The target is a NIPSNAP protein from Pseudomonadota.

Target sequence: MYVERCTYHCLPDRLPALLDRFRNDTLRLFEKHDFRPLGFFVTEFGQNRPELVYLLAWDSLDQRMAAWQAFRADPEWTVARKKSEEDGFLVDAMSNDILIPTDFSPIR

Starting nanobody, numbered sequentially along the chain: QVQLVESGGGLVQPRGSLRLSCAASGFTPFINKISWYRQAPGKEREMVSTIGMLAGTTNYSDSVKGRFTISRDNAKNTVYLHMNSLKPEDTAVYYCNARTFSDSPWGQGTQVTVSS

Co-folded model of the target and the binder:
Amino acid sequence: MYVERCTYHCLPDRLPALLDRFRNDTLRLFEKHDFRPLGFFVTEFGQNRPELVYLLAWDSLDQRMAAWQAFRADPEWTVARKKSEEDGFLVDAMSNDILIPTDFSPIR
Amino acid sequence: QVQLVESGGGLVQPRGSLRLSCAASGFTPFINKISWYRQAPGKEREMVSTIGMLAGTTNYSDSVKGRFTISRDNAKNTVYLHMNSLKPEDTAVYYCNARTFSDSPWGQGTQVTVSS
């Protein structure tokens, strides 16, 4: 199993709009495309606030690649992204890390 | 691990109704999807309906659309399959399946018999 850590560094004051896109569109699209989220978090303390972090489970990197390709190609995603950014961009930077659980991890 | 227990099966007349329950226990916060499958004698197990646990997205096989409804009760950690307008062709063992972050456990099944 792989765990993907996705990190969105939001522009100032844009975190509420990013979270609204998740609530209204992204979570449903994740379900549509068989994403397996483990959790969604905002950074309470840190130099990179405001920030959204979420974790995804994958059986393989090929599965991950196919799922993200299908998600990005979905017209429903294109519409949702445009709507959320009518008043400007939401994120300044994003990163993705592929993690392997340790044998002592409860998620493994 | 997640444990699944089905209930609500039984004998019913054609055009009747039943409600199946799938109760989930154990490590439930990481269930992504719960599905109902069925298997008639001599046939392969087939998908009936699914519900996503994050946003509640539902799907149905063509054979049950308009007759079956899947729903969930978060307070009870339970998913329901409401079966209406039952036909003899719906006779099968109905299984609940969960997709977790790491595995896909199955329940033991509940028999539904629609008299011919």

All structures and outcomes here are computed, and none has been measured.

What happens with N to M at binder position 32 and G to N at position 56?

Prediction: The effect is negative. In CDR1, methionine touches target R36 and P37 but lacks asparagine's hydrogen bond to the P37 backbone. In CDR2, N56 loses glycine's backbone hydrogen bond to target E31. Either loss could matter, and the starting design remains the incumbent, the best so far.

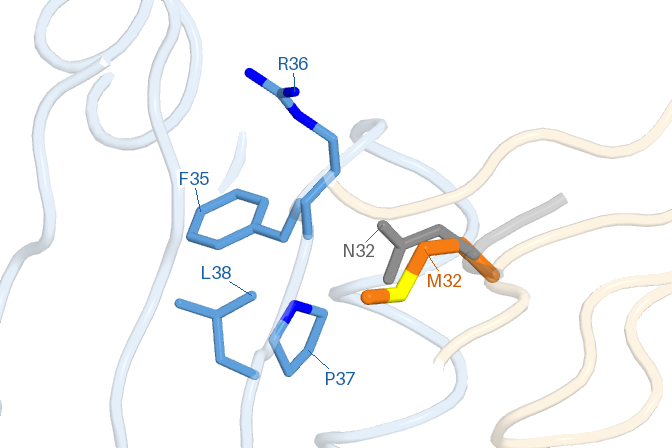
N to M at 32 beside target R36 and P37, with the old side chain gray, the new one orange and the target blue. In every panel, a dashed line is a polar contact in that particular model; the discussion ignores those that don't recur across predictions.

What about T to V at position 28 and D to G at position 103?

Prediction: Computed binding is essentially unchanged. Neither binder position holds a lasting target contact before or after, so the incumbent stays.

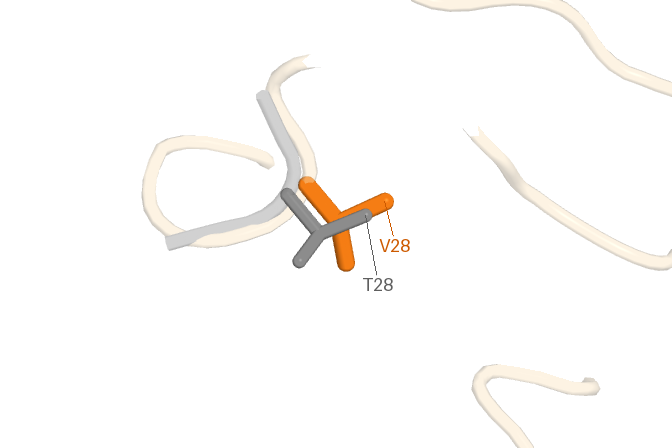
T to V at 28, with no target residue close enough to draw.

How do G to P at position 52 and A to N at position 55 fare?

Prediction: This candidate is a far poorer predicted binder, with no reliable placement. The incumbent's G52 grazes target E31, while its A55 rests against target L27 and R28 and hydrogen-bonds to E31 through its backbone. Rigid proline or larger, polar asparagine may disturb that fit.

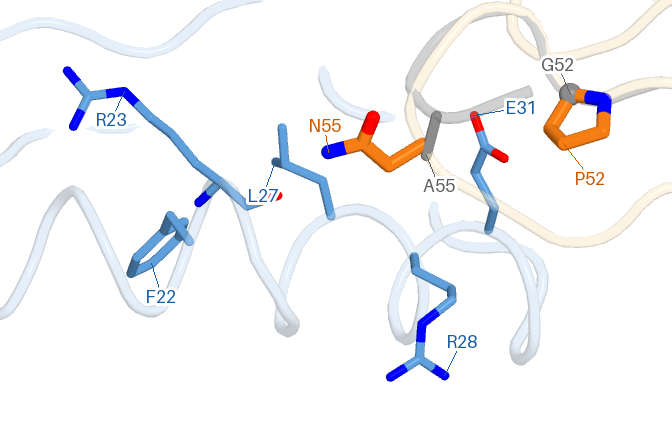
Both edits overlaid on the incumbent's pose, near target L27, R28 and E31.

What follows from A to G at position 55 and G to D at position 56?

Prediction: The pair is computed to be strongly unfavorable, and the pose becomes uncertain. Glycine removes the methyl group by target L27 and R28, and aspartate may bring negative charge too near target E31.

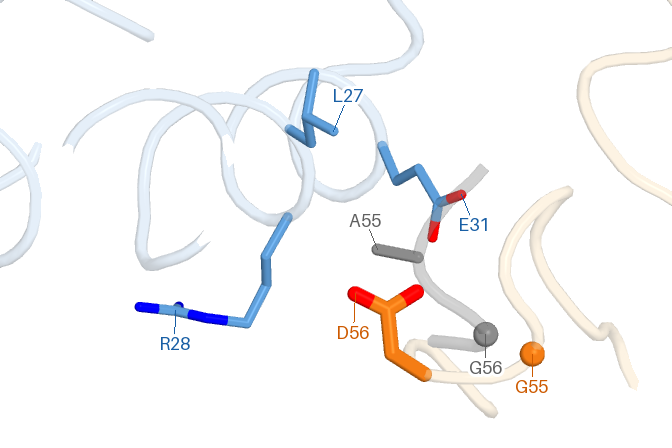
The edits at 55 and 56 laid onto the incumbent's pose, with target L27, R28 and E31.

And G to A at position 52 with R to S at position 99?

Prediction: The effect is strongly negative, leaving no dependable pose. Binder R99, in CDR3, forms a salt bridge with target D59 and lies against target R36 despite their like charges. Short, neutral serine cannot replace that bridge, though the added methyl at 52 may also contribute.

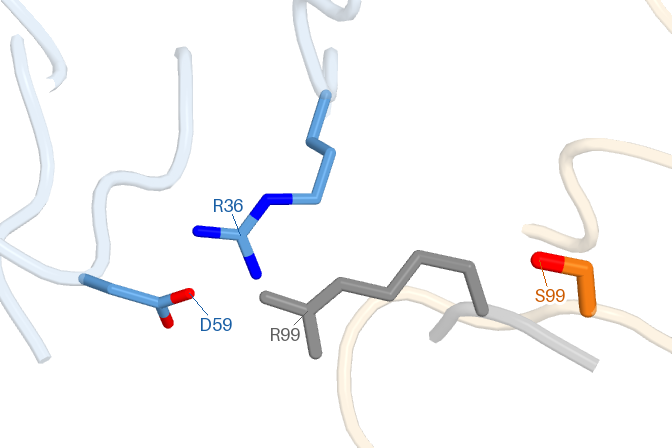
R to S at 99, with target R36 and D59.

What comes of K to R at position 33 and R to K at position 99?

Prediction: The candidate is a poorer predicted binder. Binder R33 keeps the salt bridge to target D34 and adds a hydrogen bond to the target E31 backbone, but K99 loses both target R36 and D59. Charge alone seems insufficient at 99, where arginine offers more reach and a broader hydrogen-bonding tip.

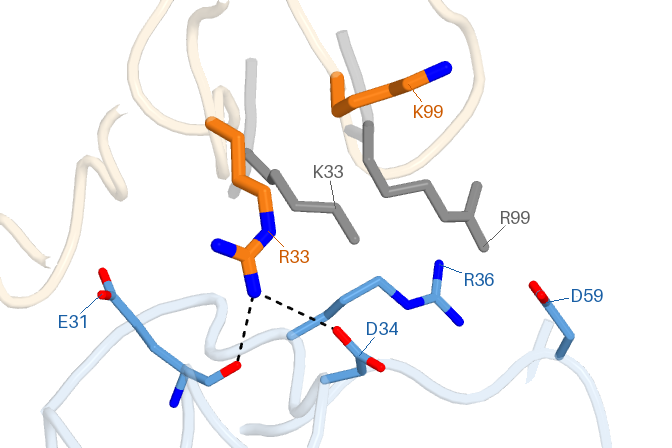
The edits at 33 and 99, with target E31, D34, R36 and D59.

How about G to R at position 52 and A to Y at position 55?

Prediction: These edits are computed to be very unfavorable, and no trustworthy pose emerges. Two small residues beside target E31 become large ones, so crowding is plausible.

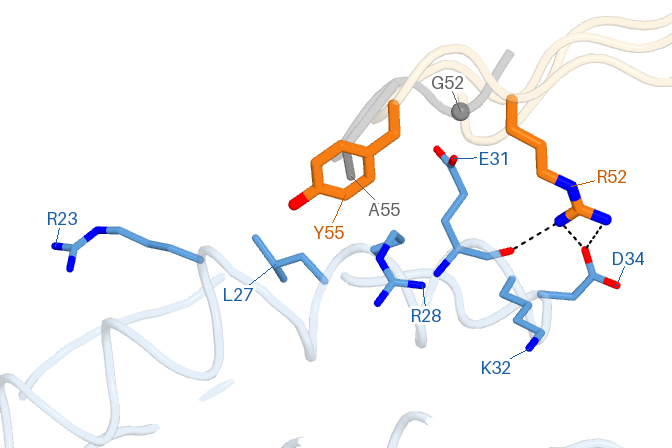
The edits at 52 and 55, with target L27, R28, E31 and K32.

What do L to Y at position 54 and T to I at position 57 do?

Prediction: The effect is positive, and this candidate becomes the incumbent. Binder I57 trades threonine's side-chain hydrogen bond to target E31 for added contact with target K32, whose carbon chain may suit a nonpolar neighbor. Binder Y54 keeps target L27 but loses leucine's packing with E31, P37 and F40. Both backbone bonds to E31 survive. The contacts do not clearly explain the gain.

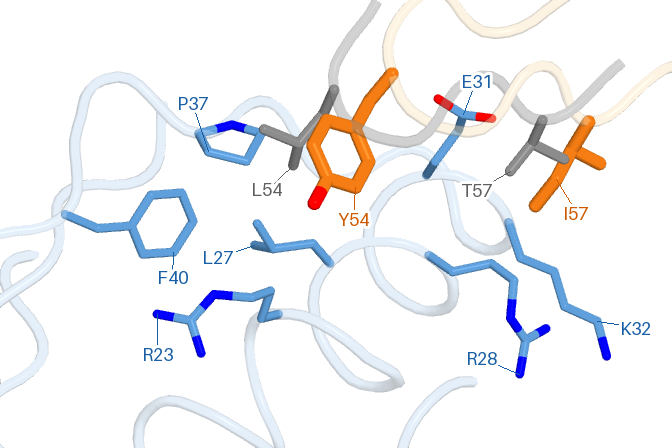
The edits at 54 and 57, with target L27, E31, K32, P37 and F40.

Where do F to M at position 30 and A to R at position 55 lead?

Prediction: The result is a much poorer predicted binder that cannot be placed reliably. The incumbent's F30 only brushes target L38, while its A55 sits against target R28. Arginine there could bring both crowding and repulsion.

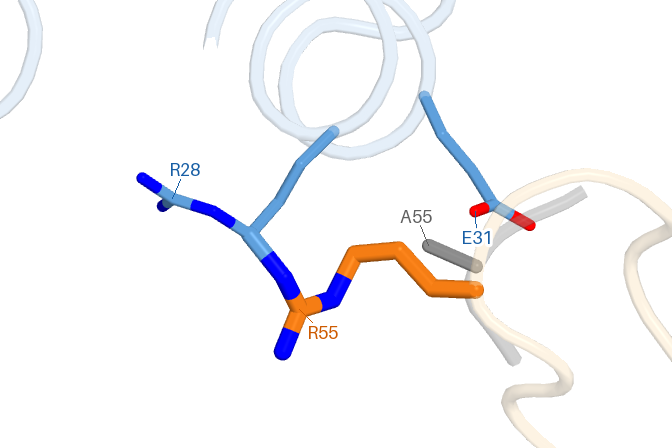
A to R at 55, with target R28 and E31.

What happens with G to Y at position 52 and Y to K at position 54?

Prediction: The effect is sharply negative, with the pose in doubt. Lysine puts a charge where binder Y54 meets nonpolar target L27, and a ring at 52 may crowd the loop near target E31.

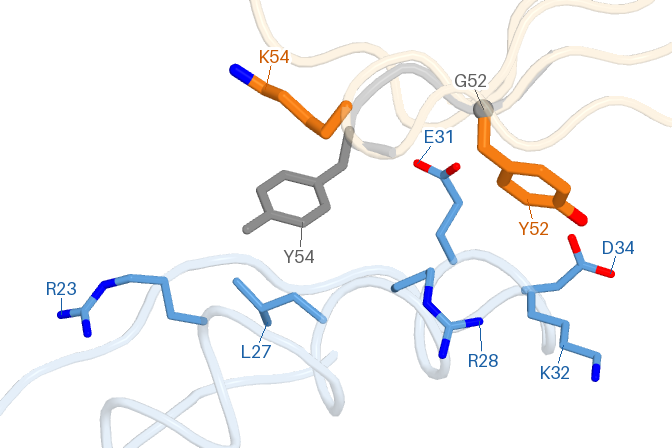
The edits at 52 and 54 overlaid on the incumbent's pose, with target L27, E31 and D34.

What about M to N at position 53 and A to Y at position 55?

Prediction: The pair is computed to be unfavorable. Binder Y55 does find room, reaching target L27, R28 and E31. However, N53 loses methionine's backbone bond to E31, and binder Y54 loses L27. The ring may be accommodated at its neighbors' expense.

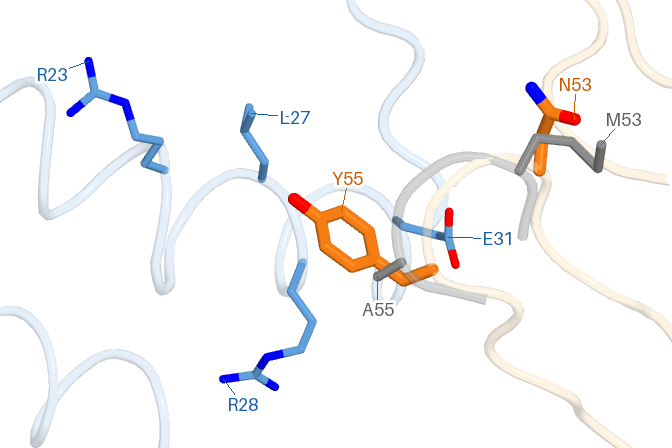
The edits at 53 and 55, with target R23, L27, R28 and E31.

How do A to N at position 55 and I to N at position 57 fare?

Prediction: This is a far poorer predicted binder, without a credible pose. Polar amides replace the nonpolar groups lying against target R28, E31 and K32, perhaps a poor match for those residues' carbon stems.

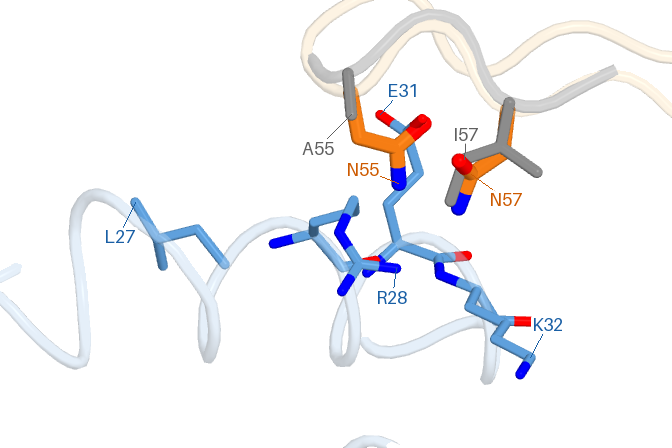
The edits at 55 and 57 laid onto the incumbent's pose, with target R28, E31 and K32.

What follows from N to Y at position 32 and I to W at position 57?

Prediction: The edits are computed to be favorable, and both enter the incumbent. Where asparagine was touching only target R36, binder Y32 adds target P37 and a hydrogen bond to its backbone. Binder W57 covers target R28 as well as E31 and K32, and binder Y54 gains contacts with target E31, F35 and P37. Broader aromatic coverage may help, though neither edit is isolated.

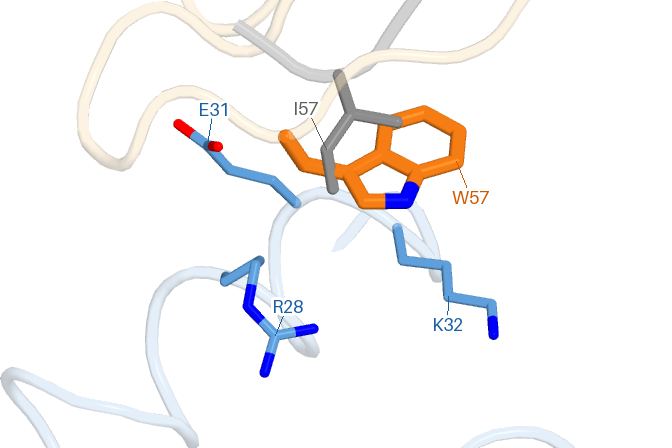
I to W at 57, with target R28, E31 and K32.

And A to V at position 55 with R to K at position 99?

Prediction: The effect is strongly negative, and the placement turns unreliable. Branched valine may fit badly where alanine nestles against target L27, R28 and E31, and lysine at 99 previously failed to hold target D59.

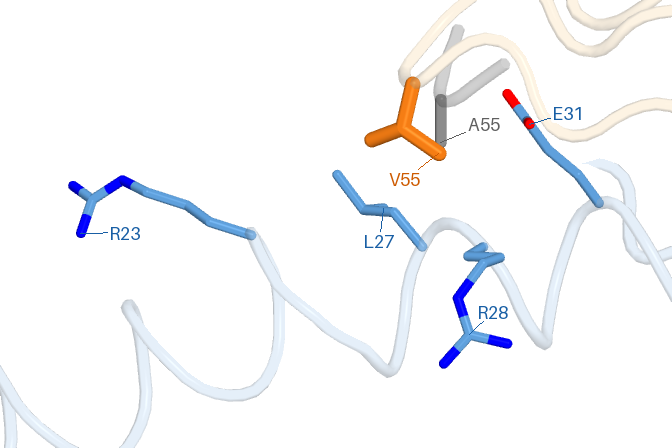
A to V at 55, with target R23, L27, R28 and E31.

What comes of P to R at position 29 and W to I at position 57?

Prediction: The candidate is a better predicted binder and takes over as incumbent. Binder position 29 has no stable target contact either way. Binder I57 keeps target E31 and K32 but releases R28, which binder Y54 picks up while shedding its recent gains. The contacts leave the improvement unexplained, although removing proline could relax CDR1.

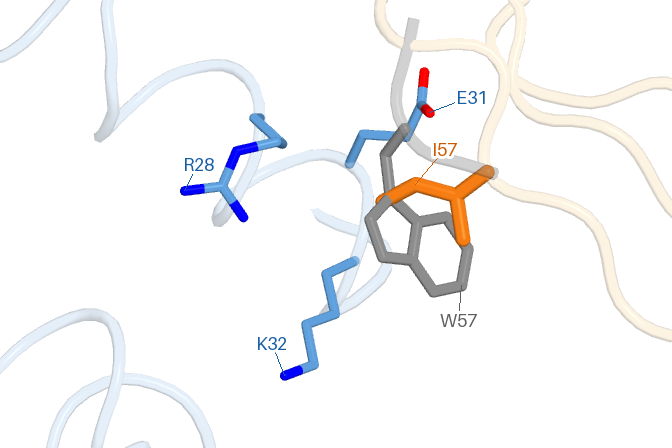
W to I at 57, with target R28, E31 and K32.

What do Y to F at position 32 and G to Y at position 52 do?

Prediction: They are computed to be highly unfavorable. Binder F32 still meets target R36 and P37 but, lacking the hydroxyl, loses the hydrogen bond. Binder Y52 gains contact with target E31 and a hydrogen bond to D34, yet binder M53 loses its bond to E31, F30 leaves target L38, and Y54 leaves target R28. The new contacts seem not to repay the disruption.

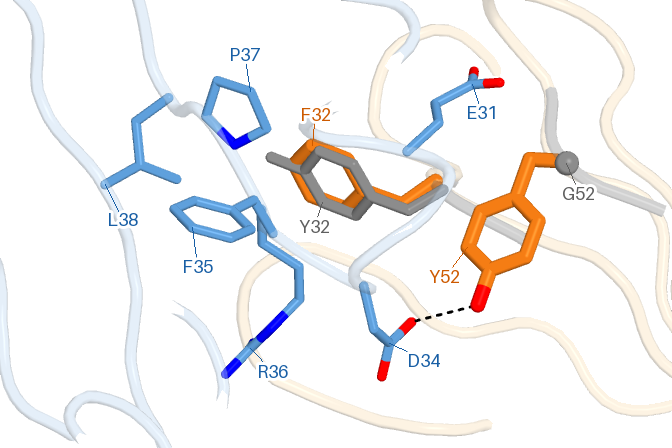
The edits at 32 and 52, with target E31, D34, R36 and P37.

How about Y to D at position 32 and G to E at position 56?

Prediction: The effect is very negative, with no convincing pose. Aspartate removes the ring lying against target R36 and P37, while glutamate may be repelled by target E31.

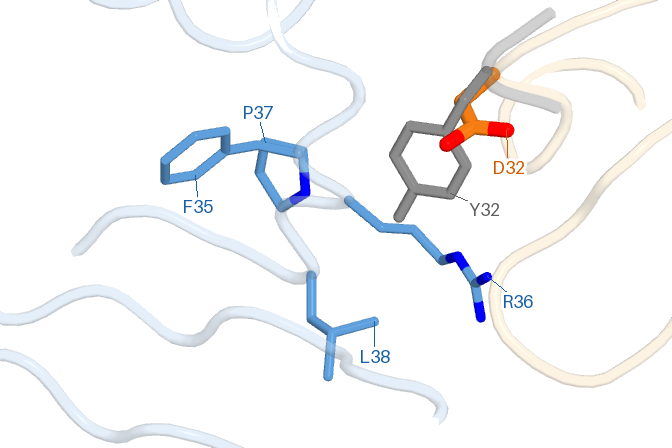
Y to D at 32, with target F35, R36, P37 and L38.

The best design overall carries P to R at 29, N to Y at 32, L to Y at 54 and T to I at 57. It is a far better predicted binder than the start, with a confidently modelled interface.

Final sequence: QVQLVESGGGLVQPRGSLRLSCAASGFTRFIYKISWYRQAPGKEREMVSTIGMYAGITNYSDSVKGRFTISRDNAKNTVYLHMNSLKPEDTAVYYCNARTFSDSPWGQGTQVTVSS

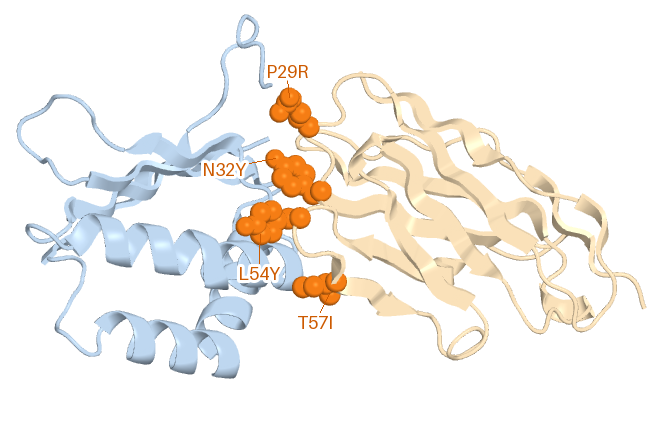
The final complex, with the target pale blue, the binder pale orange and changed side chains as orange spheres.

The predictions favor a CDR2 whose backbone, from binder positions 53 to 57, hydrogen-bonds to target E31. Around it they favor glycine at 52 and 56, alanine at 55, tyrosine at 54 against target L27 and R28, and isoleucine at 57 against E31 and K32. Elsewhere, the preferred design has tyrosine at 32 bonding to the target P37 backbone, lysine at 33 pairing with target D34, and arginine at 99 pairing with target D59. Binder F30 and F101 cover target L38, with F101 also reaching M1 and I107.

They disfavor replacing the small residues at 52, 55 and 56, shortening R99, or losing the hydrogen bond at 32. Since every candidate paired two edits, these preferences are inferences from combinations.